# A nanobody against a Fictibacillus polyketide cyclase / dehydrase and lipid transport protein

Target sequence, possibly a single domain of the protein: MKSLRTECVLPYPVDVVWKVISDTEKHALWNPQIVSIKGECNKGSSLSVCVRSPVGGGVPFRFKASVKDFDSGKKLAWTGGIPGIMTGYHYWELTGLGDQTRVVQGEVFTGLFTSVLSQKRIDTMRPAYESANTGLEDYLKRHF

Starting nanobody: EVQLVESGGGLVQAGGSLRLSCVASGIDIRNAALAWYRQPPGNERDWVATIFRDSTGYADSVKGRFTVSRDNAKNTLYLQMNSLEPEDTATYYCWDFLNDIWGQGTLVTVSS

Modelled complex:
Amino acid sequence: MKSLRTECVLPYPVDVVWKVISDTEKHALWNPQIVSIKGECNKGSSLSVCVRSPVGGGVPFRFKASVKDFDSGKKLAWTGGIPGIMTGYHYWELTGLGDQTRVVQGEVFTGLFTSVLSQKRIDTMRPAYESANTGLEDYLKRHF
Amino acid sequence: EVQLVESGGGLVQAGGSLRLSCVASGIDIRNAALAWYRQPPGNERDWVATIFRDSTGYADSVKGRFTVSRDNAKNTLYLQMNSLEPEDTATYYCWDFLNDIWGQGTLVTVSS
């Protein structure tokens, strides 16, 4: 099992940050890795997610995501990937700090293919996750 | 340099069969994580099948009709497609997950 975790503190209250993160149809406006997300984002729902490769300018591809957590103001998480080979548990966790919000964004990888993922390969994915955090902050600045 | 070259596409009547090939170079497919994706006209690429070591996986829409396999001696990935339907019409791509390399694609057209 391999994982990736990023953290940032955004100068916005948690309810403002949650409004942006929970509106999955608009993720493509701020998250460089997202081409589109379609479907209702509720616990147990399926989303159709089209992404760009996290390690470069790869061709966009679509996968089905299952929403695992939807805890208003606190957590959004889903699973998706290549069934039987590798699954990603993608999550956003929010902690209110008064006028600010701590945002933890991460991925937990499971499945047989994770045995060949090195820490060096995982490190190549980090810029994509950090760019999503930067995009989130930029979007908040433009709209709030 | 890793290269993947698909072949075997064509026009086939509904209910028919085709076998697609993906010849790899620059990698040894015995331990590669490889997948078939398809891109219907006007749409994004959708997952079809995956093979890694002894593990295989299939999209629900193709389960029971398609079989992924490989021939290590020829360094070639196959997709056997049976009971084809018009909805299977797409350009089919093979993909090397680790290196993020796609082939050029092979067009499959299924007529009703």

The site spans the target's P54–P60 loop, strand residues F61 and R62, the G81–I85 stretch, and helical residues including L112, F113 and R121. The nanobody meets it with its CDRs and framework. Numbering is sequential along each chain, not by an antibody scheme.

Structures and outcomes here all come from prediction, not from measurement. Each step is made on, and compared with, the baseline: the best design so far.

## CDR2 and CDR3 along the G81–I85 stretch and the helical patch

Step 1 pairs G57→Y in CDR2 with L98→E in CDR3. The binder's G57 has no steady contact, while L98 lies against target F113 and R121 and makes a backbone hydrogen bond to R121. Seemingly, the variant's predicted affinity is higher than the baseline's. Y57 reaches target G84, and E98 keeps the F113 contact and hydrogen bond. Added ring surface or an acid near arginine could help, but neither substitution is isolated. Both carry forward.

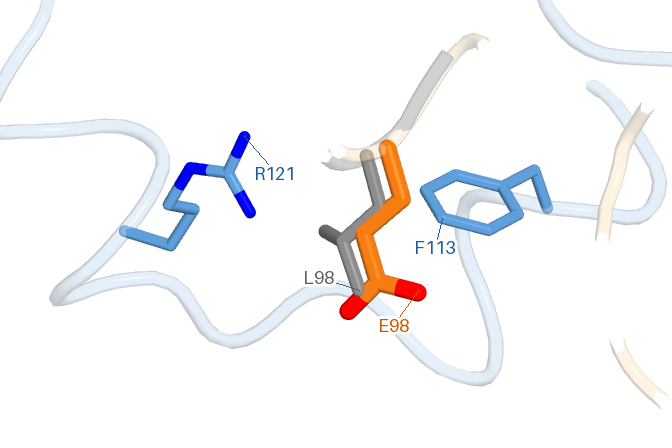
L98→E beside target F113 and R121, with the old side chain gray, the new one orange and target residues blue. These views use one predicted model apiece and draw its polar contacts as dashes; a bond that most other predictions lack is treated as absent in the text.

Step 2 is E98→F, replacing the glutamate that holds target F113 and R121. Predicted binding strength seems lower than for the baseline. F98 only grazes target V116 and R121, and the hydrogen bond is gone. A rigid ring probably sits poorly here.

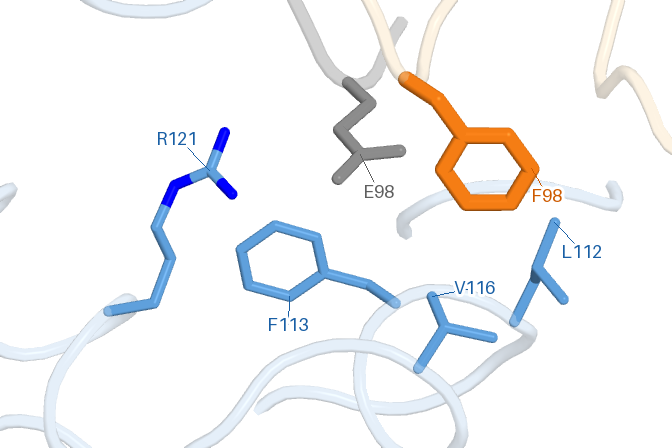
E98→F with target L112, F113, V116 and R121.

Step 3 tries F52→Y in CDR2, where phenylalanine rests on target L112 and F113. Under this substitution, modelled binding is far worse. No reliable pose emerges; the added hydroxyl may be hard to accommodate against a nonpolar patch.

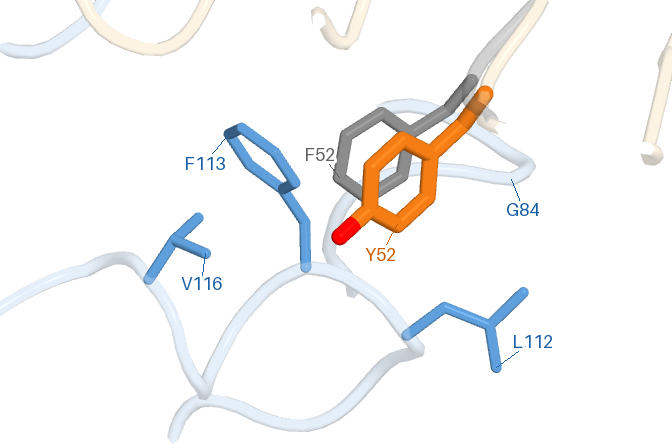
F52→Y with target G84, L112, F113 and V116.

Step 4 is T50→F. In the baseline, this CDR2 threonine hydrogen-bonds to the backbone of target P83 and nestles against P83, G84 and I85. With F50 in place, predicted binding falls sharply, and the placement becomes uncertain. Phenylalanine lacks the hydroxyl and likely crowds the target's loop.

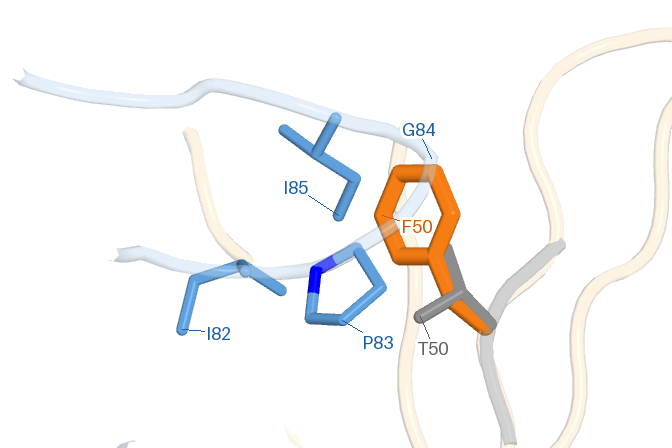
T50→F laid onto the baseline's pose, with target I82, P83, G84 and I85.

Step 5, F52→W, enlarges the ring that meets target L112 and F113. The variant's computed affinity is far below the baseline's. The complex cannot be modelled with confidence, perhaps because the indole outgrows the space.

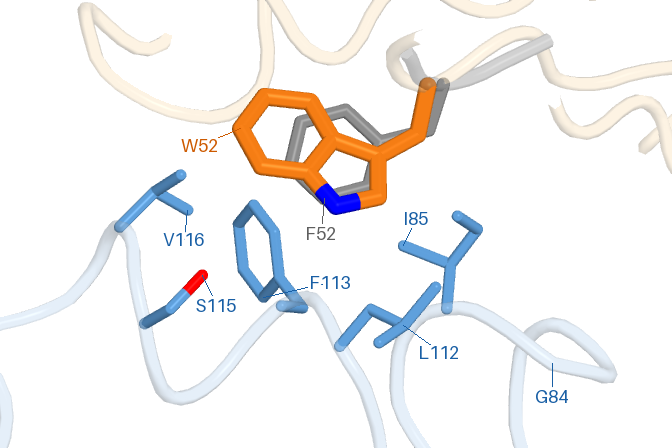
F52→W with target G84, I85, L112, F113, S115 and V116.

Step 6, E98→R, reverses the charge of the residue touching target F113 and bonded to R121. Predicted binding seems much weaker, and no dependable pose remains. Repulsion from R121 is a plausible cause, as is the longer side chain.

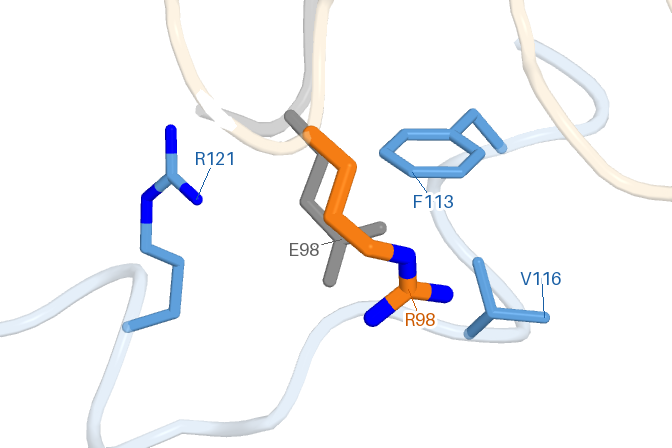
E98→R with target F113, V116 and R121.

Step 7 combines T50→Y, at the contact with target P83–I85, and E98→W, at the contact with F113 and R121. Under the pair, modelled binding is far worse, with no trustworthy placement. The blame cannot be divided, although phenylalanine alone has already fared poorly at each position.

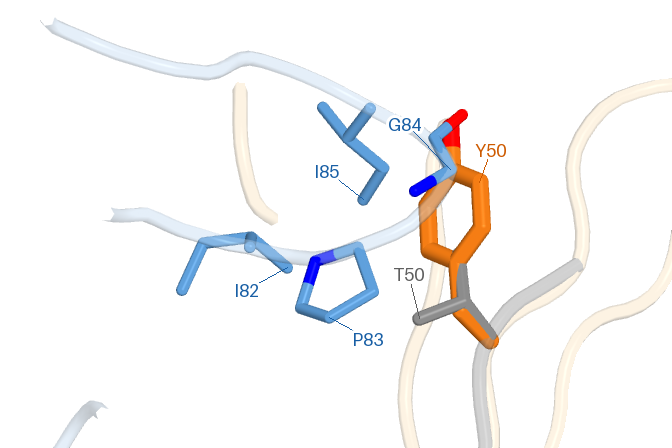
T50→Y laid onto the baseline's pose, with target I82, P83, G84 and I85.

Step 8, F52→I, trades the ring on target L112 and F113 for a branched aliphatic side chain. With I52 in place, predicted binding falls steeply and the pose is unresolved. Hydrophobicity alone appears insufficient: the tyrosine, tryptophan and isoleucine results together suggest a patch suited to phenylalanine's flat shape, size and nonpolar edge.

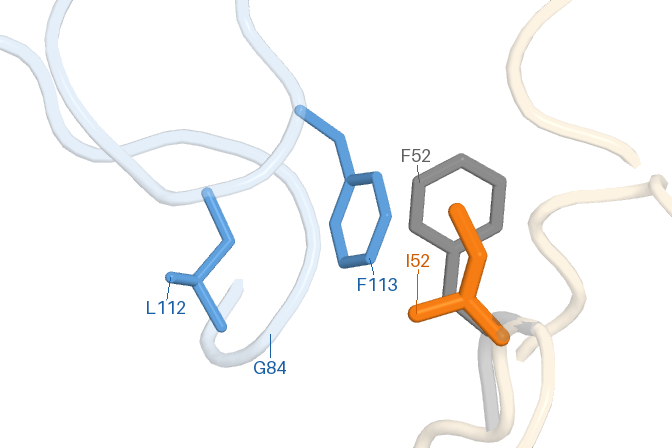
F52→I with target G84, L112 and F113.

Step 9 is Y57→L, removing the ring that covers target G84. The variant's expected affinity is lower than the baseline's. L57 merely brushes target P83, G84 and I85. The binder's T50 loses G84 and its hydrogen bond to P83, and A33 loses I85. New contacts, from T50 to target F113 and from F97 to V116 and L117, do not compensate. Tyrosine may help seat CDR2 against the loop.

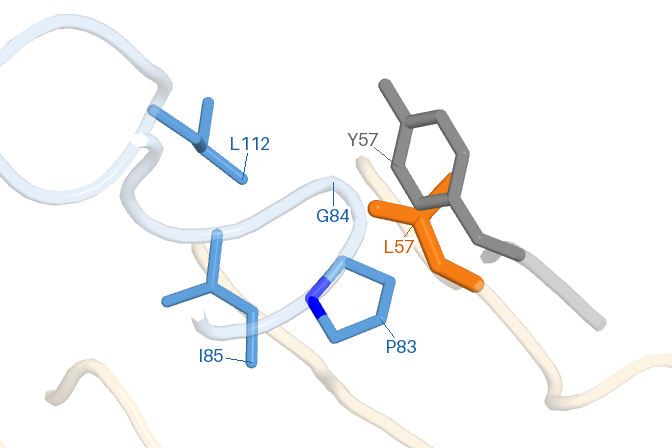
Y57→L with target P83, G84, I85 and L112.

Step 10 makes S55→L at a CDR2 serine with no lasting target contact. Predicted binding strength seems far lower, and no convincing pose is found. The contacts do not explain this; a small polar residue may support CDR2's own shape.

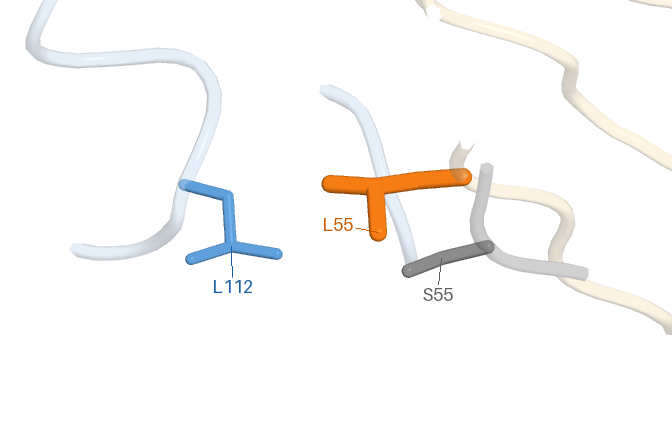
S55→L with target L112.

## CDR3 at the P54–P60 loop

Step 11 is D100→S. The binder's aspartate hydrogen-bonds to target S53 and lies against V55 and G56. Under this substitution, modelled binding is far better. S100 hydrogen-bonds to the backbone of target P54 and V55. The binder's W95 also gains contact with V55, and W102 bonds to the backbone of G56. A small neutral hydroxyl probably lets this uncharged loop settle closer without burying a carboxylate. S100 joins the baseline.

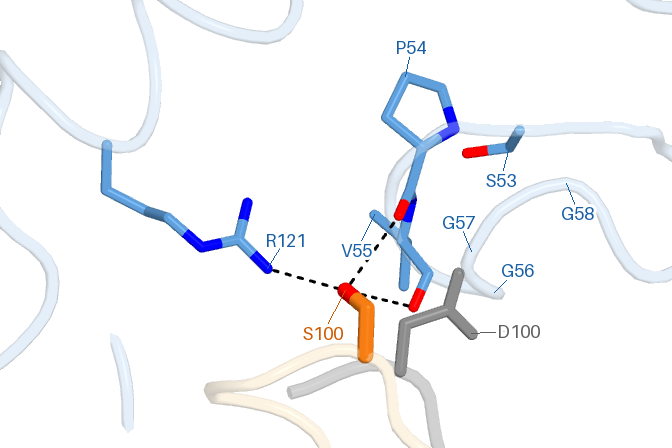
D100→S with target S53, P54, V55, G56, G57, G58 and R121.

## The CDRs around I85 and F113

Step 12 pairs F52→Y with E98→L. The binder's F52 contacts target L112 and F113, while E98 touches F113 and bonds to R121. With both substitutions in place, predicted binding falls. Y52 keeps F113 but loses L112, L98 preserves the glutamate's contacts, and F97 gains target L117. The lost L112 contact fits step 3, though removing the acid may also matter. A pose survives with Y52 this time, possibly helped by S100.

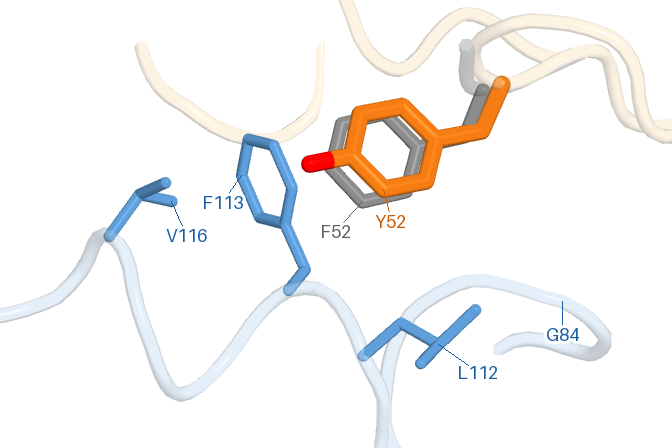
F52→Y with target G84, L112, F113 and V116.

Step 13, A33→G in CDR1, removes the methyl group tucked against target I85 and F113. The variant's computed affinity is lower than the baseline's. G33 scarcely reaches either residue, so the methyl likely fills a small hydrophobic gap.

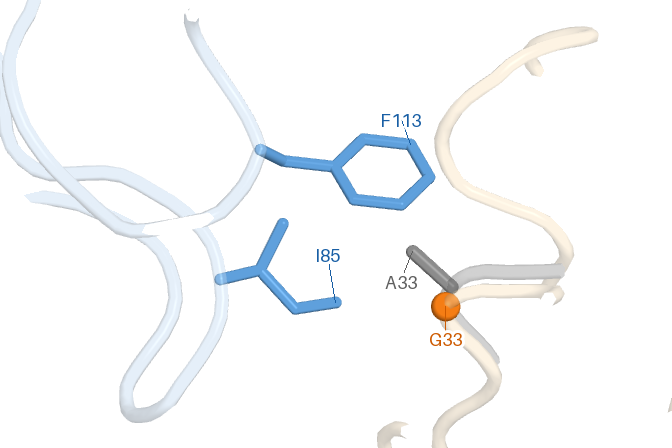
A33→G with target I85 and F113.

Step 14, A33→L, puts a larger side chain at the same contact with target I85 and F113. Predicted binding seems much weaker. L33 still meets both, and the binder's W95 gains a hydrogen bond to the backbone of target V55, but F97 loses I82 and E98 loses F113. Leucine probably overfills the gap and disturbs CDR3's packing. Alanine appears to be the size that fits.

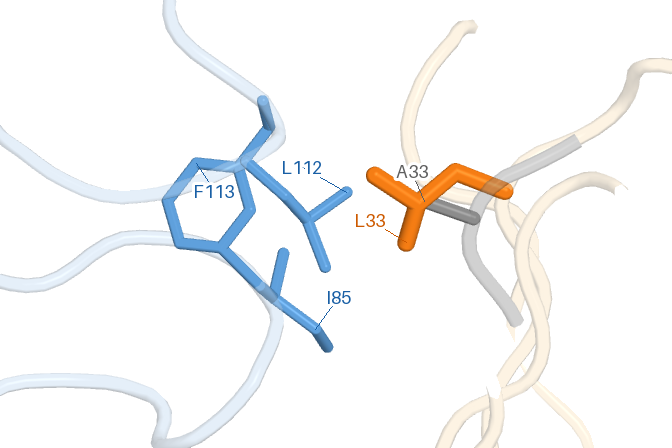
A33→L with target I85, L112 and F113.

Step 15 is L34→M, at a CDR1 leucine that only skims target I85. Under this substitution, modelled binding is essentially unaffected. M34 is just as marginal, which likely explains the small effect. The baseline keeps leucine.

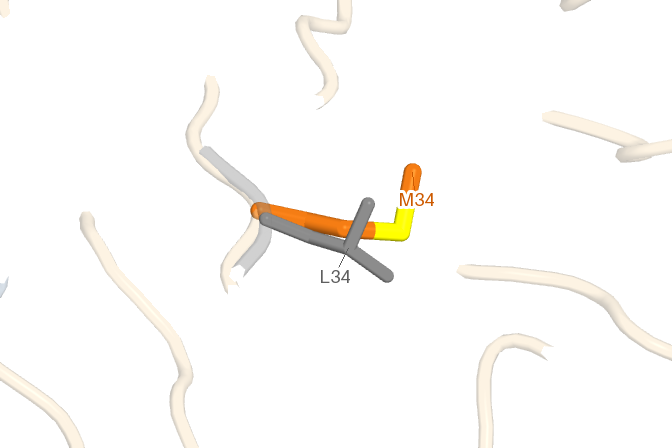
L34→M, with no target residue close enough to be drawn.

Step 16 makes F97→I in CDR3, where the ring touches target V55, I82, I85, M86 and F113. With I97 in place, predicted binding rises. Isoleucine retains only I82 and I85, while the binder's F52 gains I85. The smaller side chain may relieve crowding and let its neighbours fit more closely; the contacts alone do not settle why. I97 is kept.

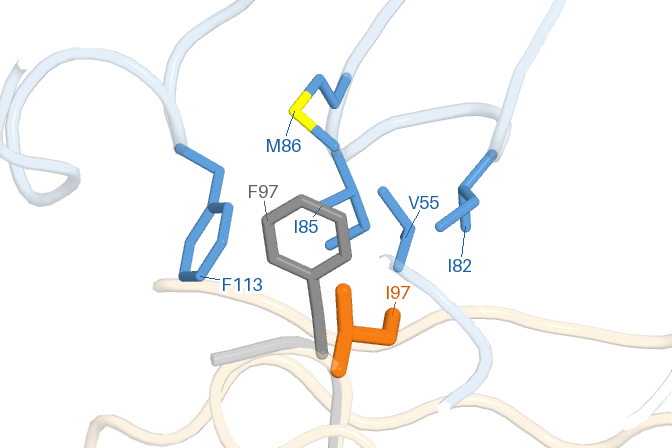
F97→I with target V55, I82, I85, M86 and F113.

## The assembled interface

The best design overall carries G57→Y, F97→I, L98→E and D100→S. It has a confidently modelled interface and is predicted to bind far better than the starting nanobody.

Final sequence: EVQLVESGGGLVQAGGSLRLSCVASGIDIRNAALAWYRQPPGNERDWVATIFRDSTYYADSVKGRFTVSRDNAKNTLYLQMNSLEPEDTATYYCWDIENSIWGQGTLVTVSS

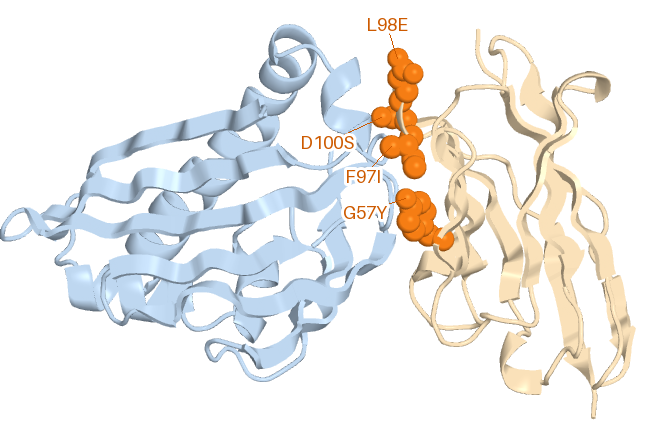
The final complex, with the target pale blue, the binder pale orange and side chains that differ from the start as orange spheres.

## What this target wants from a binder

The predictions favor closely sized nonpolar side chains around target I82, I85, L112 and F113: alanine at binder position 33, phenylalanine at 52 and isoleucine at 97. Along target P83 and G84, they favor a small hydrogen-bonding threonine at 50 and a tyrosine ring at 57. Near target R121, they favor glutamate at 98 with its backbone hydrogen bond, although its advantage over leucine is never isolated. At target P54 and V55, they favor a small neutral serine at 100, the substitution with the largest predicted gain.

Untested binder positions complete the modelled interface. Y37, R45, W95 and W102 surround target F61, W47 covers P83, R45 and D46 engage R62 through a backbone hydrogen bond and a salt bridge respectively, and R53 bonds to S115.

In the binder, the predictions argue against rings at 50 or 98, positive charge at 98, aspartate at 100, leucine at 55 or 57, glycine or leucine at 33, and tyrosine, tryptophan or isoleucine at 52. Overall, they favor close fit and hydrogen bonds to the target's backbone over added hydrophobic bulk.